The target is a ParB N-terminal domain-containing protein from Ruminococcus.

Target sequence: MNTPQFDLGAMLSAPQTAIQQIPCDQLKPYHNHKFELYSGERLEDMVASIKENGVLSPIIVQPIEDGYEILIGHNRWNASKLAGLPTVPAIVKTGLTEDEAEMYVIESNVMQRGAPFPVK

Starting minibinder sequence: SPPPSPAAVLELLAEVRRHPHDPELLKQLFEVNQRIPSLNEIKRDIAKLLERMIRNAERAARRRAQQ

The predicted pose of the binder on its target:
Amino acid sequence: MNTPQFDLGAMLSAPQTAIQQIPCDQLKPYHNHKFELYSGERLEDMVASIKENGVLSPIIVQPIEDGYEILIGHNRWNASKLAGLPTVPAIVKTGLTEDEAEMYVIESNVMQRGAPFPVK
Amino acid sequence: SPPPSPAAVLELLAEVRRHPHDPELLKQLFEVNQRIPSLNEIKRDIAKLLERMIRNAERAARRRAQQ
């Protein structure tokens, strides 16, 4: 990770890489969110993990007029609310086109489906 | 032909996001998406995204030609 010309301070100050703690009540689901949130045992496992360890991987959000819209991490946000956390760690992406924002959402859904796409 | 791996789809989506007007990347994403099974909702979402991005790339090419 260490390189001689690496400026850690400048990198951490970059607006789209800084991790912020955002109140759960300022977060909104993506406006065109079509995929199901976790339920049952999978959700219970995530809630238990978050109660014990917190949210280890920040969610990805973009600013909107009154708060933030989630691009990646809808399940972590939902589980954090159920776990009773007041905030979640987030990376705020600014200046995204609608297409760029939707691409993050699709990437998240590909990751959450896991292994190879199902075949008939 | 087998469906694409999720890792391959993710890598290509990230490349397309970084270069949204690159016609070769858009063509690659279209070809990869053809291999995703037809009942998968991700296939439909990628197809709708591609339609918009191709239109946007064409507009950008027209603007460059006018300079």

All structures and effects on binding described here are computed, not measured.

## Step 1: V9Q

Problem: How does predicted binding shift, if at all, with V9Q in the starting binder?

Solution: It shifts downward. Binder Val9, in helix 1, rests against target Phe117, and with glutamine no reliable pose emerges. A polar amide probably suits that aromatic contact poorly. The starting design remains the baseline, the best design so far.

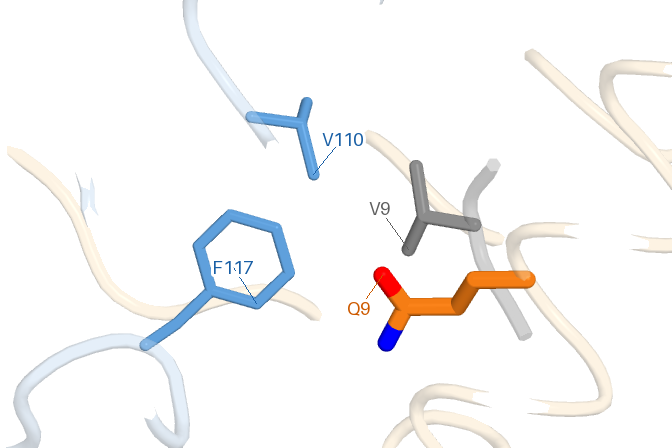
V9Q overlaid on the earlier pose near target Val110 and Phe117, with the old side chain gray, the new one orange and target residues blue. In every panel, a dashed line is a polar contact in that particular model; the text counts only contacts that most of the models share.

## Step 2: N56D

Problem: True or false: the N56D variant is predicted to bind less tightly than the baseline.

Solution: True, and the predicted drop is large. Binder Asn56, in helix 3, hydrogen-bonds to target Asp99. Aspartate cannot donate that bond and likely repels Asp99. The pose becomes uncertain, and Asn56 stays.

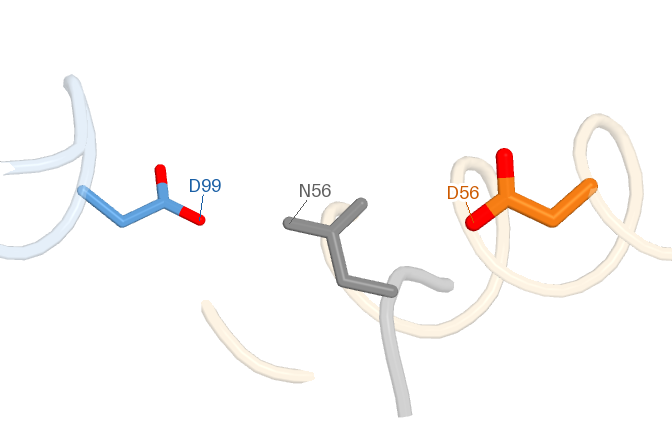
N56D overlaid on the earlier pose, with target Asp99.

## Step 3: V16I+K48R

Problem: Is V16I+K48R a predicted upgrade?

Solution: Yes, an upgrade. In helix 1, Ile16 touches target Met103 as valine did. In helix 3, Arg48 remains near the like-charged target Lys34 but adds a salt bridge to target Glu102. Binder Arg17 loses its hydrogen bond to target Tyr104. The bridge may help, but neither swap is tested alone. Both enter the baseline.

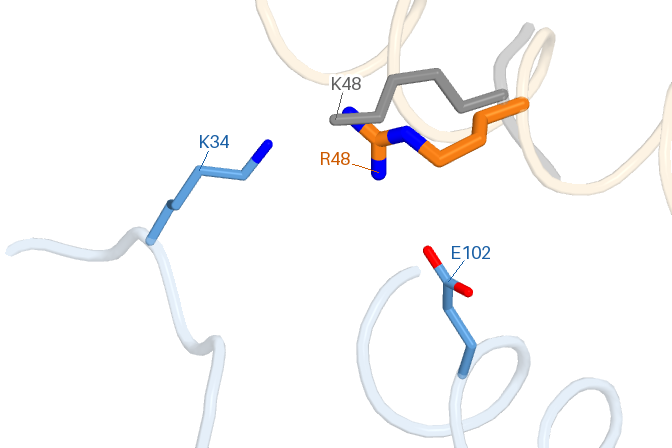
K48R with target Lys34 and Glu102.

## Step 4: I42S

Problem: Is the I42S variant predicted to bind less well than the baseline?

Solution: No; better binding is predicted. Binder Ile42, in helix 3, lies against target Asn109, Val110 and Phe117. Serine instead hydrogen-bonds to target Glu36 and Asn109, and the pose shifts. Binder Asn33 gains hydrogen bonds to target Arg113 and binder Val9 reaches target Met111, while binder Leu10 and Arg17 give up some packing. The new polar contacts plausibly outweigh those losses. Ser42 is kept.

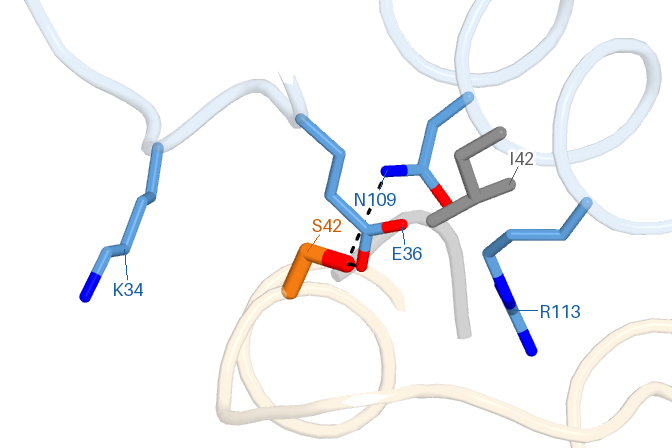
I42S, with the old binder overlaid on the new pose, near target Lys34, Glu36, Asn109 and Arg113.

## Step 5: I16K

Problem: Which way, if any, does I16K move predicted binding?

Solution: Sharply downward. Binder Ile16 meets target Met103, whereas lysine leaves no dependable pose. A charge seems unwelcome against this greasy side chain, which accepts both valine and isoleucine. Ile16 stays.

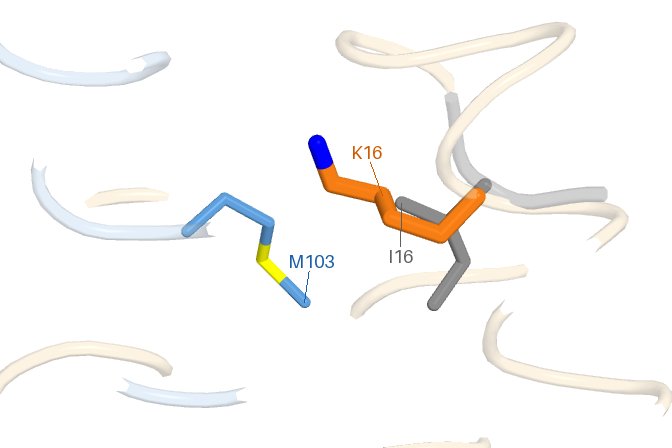
I16K with target Met103.

## Step 6: L50F

Problem: True or false: L50F weakens predicted binding.

Solution: True, and greatly. Binder Leu50, in helix 3, sits against target Ile106; with phenylalanine the arrangement is uncertain. Both are hydrophobic, so the ring's bulk or shape is the likely trouble. Leu50 stays.

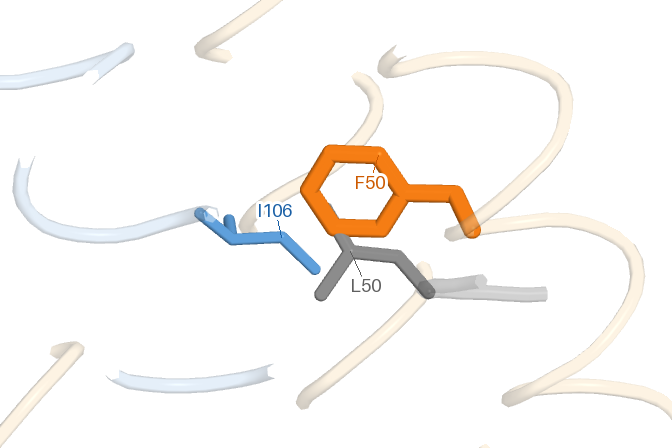
L50F with target Ile106.

## Step 7: D45K+R52E

Problem: Is D45K+R52E a predicted upgrade?

Solution: No, a large downgrade. In helix 3, Asp45 grazes target Lys34, and Arg52 forms salt bridges with target Asp99 and Glu102. Reversing both charges leaves no trustworthy pose. Each swap could set like charges together, but their effects cannot be separated. Both are dropped.

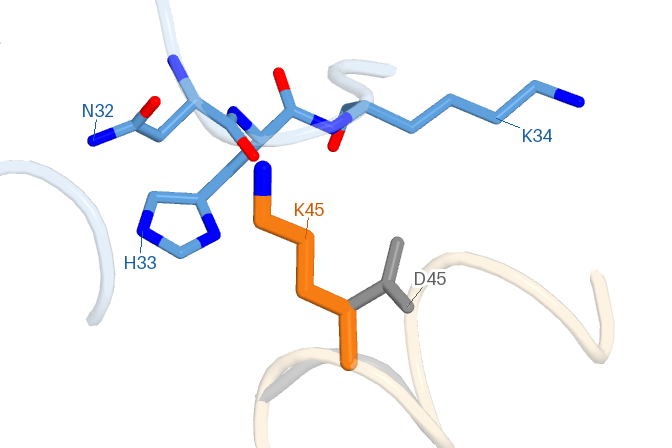
D45K overlaid on the earlier pose, with target Asn32, His33 and Lys34.

## Step 8: L10F

Problem: Would one expect L10F to weaken binding?

Solution: No, comparable binding is expected. Binder Leu10, in helix 1, leans on target Met111. Phenylalanine only brushes it, and binder Ser42 loses its packing against target Glu36. The ring apparently adds nothing useful, and the baseline stands.

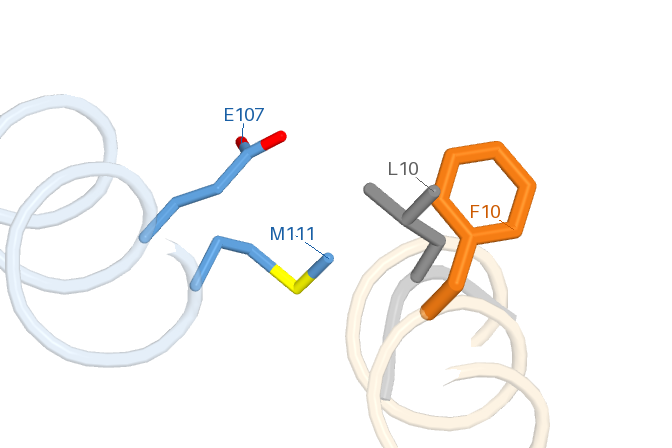
L10F with target Glu107 and Met111.

## Step 9: N33L

Problem: How does predicted binding shift, if at all, with N33L?

Solution: It falls steeply. Binder Asn33, in helix 2, holds target Arg113 through side-chain and backbone hydrogen bonds. Leucine's side chain cannot hydrogen-bond, which may explain why no convincing pose is found. Asn33 stays.

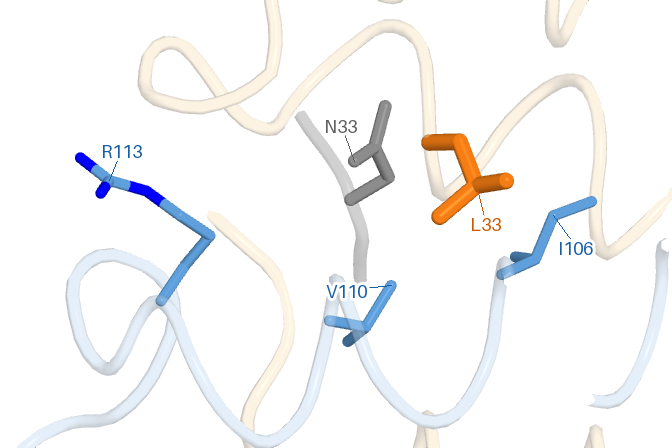
N33L with target Ile106, Val110 and Arg113.

## Step 10: P6E

Problem: True or false: the P6E variant is predicted to bind less tightly than the baseline.

Solution: True. Binder Pro6, early in helix 1, skims target Met111. Glutamate makes fuller contact with Met111 and reaches target Phe117, but binder Ser42 loses its hydrogen bond and packing with target Glu36. That loss, or a charge beside nonpolar residues, may cost more than the added contact gives. Pro6 stays.

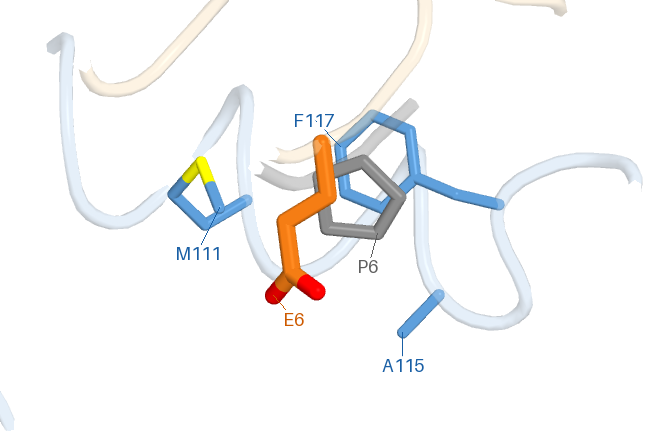
P6E with target Met111, Ala115 and Phe117.

## Step 11: R52K

Problem: Is R52K a predicted upgrade?

Solution: No, more of a sidegrade. Lysine keeps arginine's salt bridge to target Glu102 but loses the one to Asp99, while binder Leu49 gains contact with Glu102. Either positive side chain seems adequate beside this acidic patch. Arg52 stays.

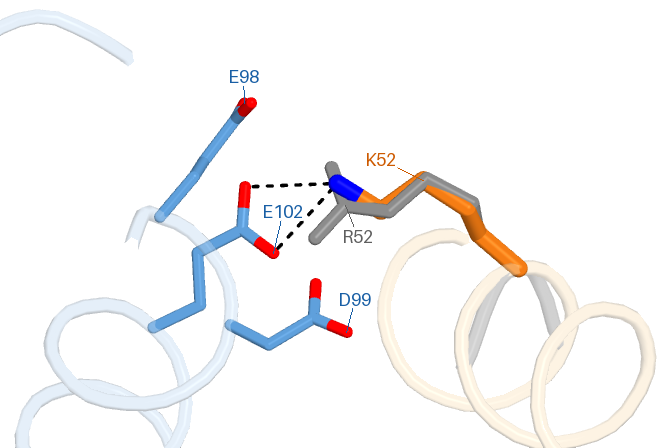
R52K, with the old binder overlaid on the new pose, near target Glu98, Asp99 and Glu102.

## Step 12: L10K

Problem: Is weaker binding predicted with L10K?

Solution: No, similar binding is predicted. Binder Lys10 lies against target Met111 as leucine does, presumably using its hydrocarbon stem. Together with L10F, this suggests a forgiving position. The baseline keeps Leu10.

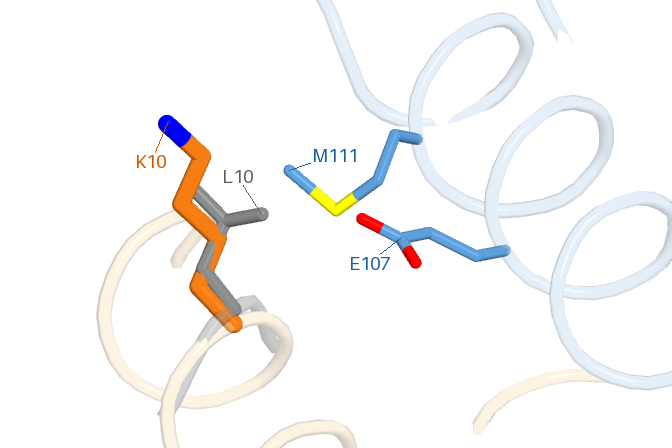
L10K with target Glu107 and Met111.

## Step 13: N40V

Problem: Which way, if any, does N40V move predicted binding?

Solution: Far downward. Binder Asn40, in the loop before helix 3, lightly touches target Glu36; valine makes no lasting target contact. Binder Ser42 also loses its hold on Glu36, although binder Ile36 gains contact with target Val110. Asparagine may help shape the loop that positions Ser42. Asn40 stays.

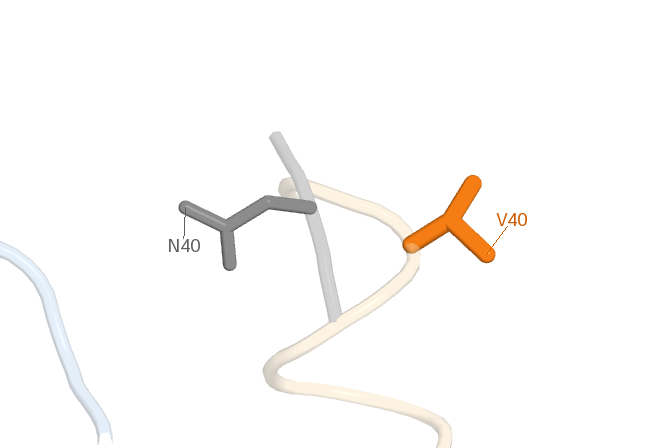
N40V, with the old binder overlaid on the new pose and no target residue close enough to draw.

## Step 14: L13F

Problem: True or false: L13F weakens predicted binding.

Solution: False; predicted binding strengthens. Binder Leu13, in helix 1, touches target Glu107 and Met111. Phenylalanine leaves Met111 and spreads across Met103, Ile106, Glu107 and Val110. Covering this largely hydrophobic helix face probably outweighs the losses: binder Ser42's packing with target Glu36, Leu49's with Ile106, and Arg52's salt bridge to Glu102. Phe13 joins the baseline.

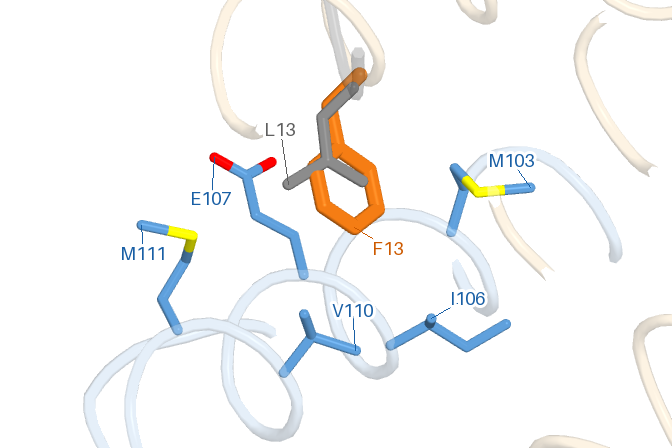
L13F with target Met103, Ile106, Glu107, Val110 and Met111.

## Step 15: N33H

Problem: Is N33H a predicted upgrade?

Solution: No, a downgrade. Histidine still hydrogen-bonds to target Arg113, but asparagine's backbone bond is gone, even as binder Leu49 regains target Ile106. Keeping part of the bonding may explain why histidine costs less than leucine did. Asn33 stays.

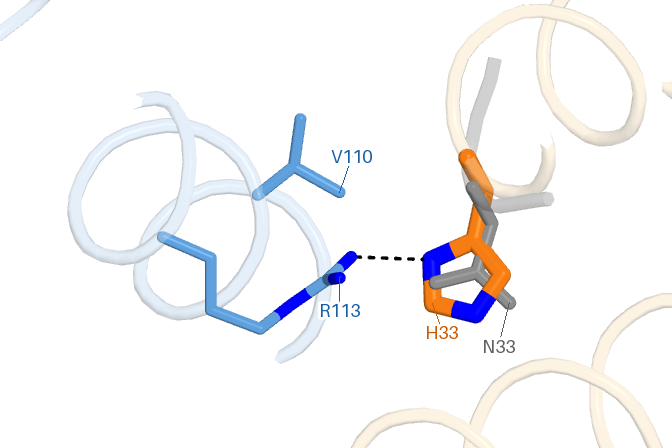
N33H with target Val110 and Arg113.

## Step 16: L29A+V32L

Problem: Would one expect L29A+V32L to weaken binding?

Solution: Yes, weaker binding is predicted. In helix 2, Leu29 contacts target Met103 and Val32 just reaches target Val110. Neither replacement holds a stable target contact, and binder Phe13 loses Val110. Thinner hydrophobic coverage is a plausible cause, though neither swap can be blamed alone. Both are dropped.

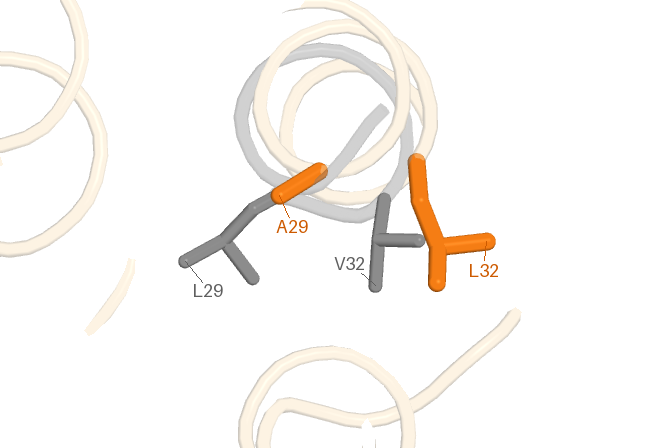
L29A+V32L, with the old binder overlaid on the new pose and no target residue close enough to draw.

## What the predictions favor

The best design carries L13F+V16I+I42S+K48R. It has a confidently modelled interface and is predicted to bind far better than the start.

Final sequence: SPPPSPAAVLELFAEIRRHPHDPELLKQLFEVNQRIPSLNESKRDIARLLERMIRNAERAARRRAQQ

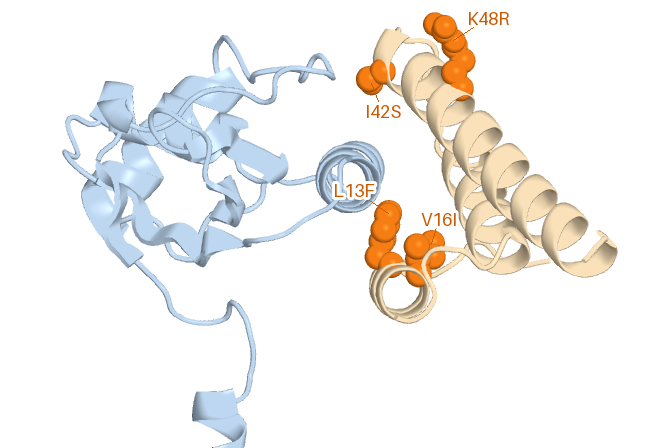
The final complex, with the target pale blue, the binder pale orange and the changed side chains as orange spheres.

The predictions favor hydrophobic cover over target Met103, Ile106, Val110 and Met111. Binder Phe13 spans much of this face, supported by aliphatic side chains at 9, 16, 29, 46 and 50, and by Met53. Size matters locally: a ring helps at 13, is neutral at 10 and hurts at 50.

Around that face, they favor polar partners: binder Asn33 for target Arg113, a small serine at 42 for target Asn109, and Asn40 for target Glu36. Binder Arg17 pairs with target Glu107, and either arginine or lysine serves at 52.

They disfavor glutamine at 9, lysine at 16, glutamate at 6, aspartate at 56, and hydrophobic replacements for Asn33 or Asn40. Even histidine falls short at 33. Reversing the charges at 45 and 52 together, or combining L29A+V32L, is also best avoided.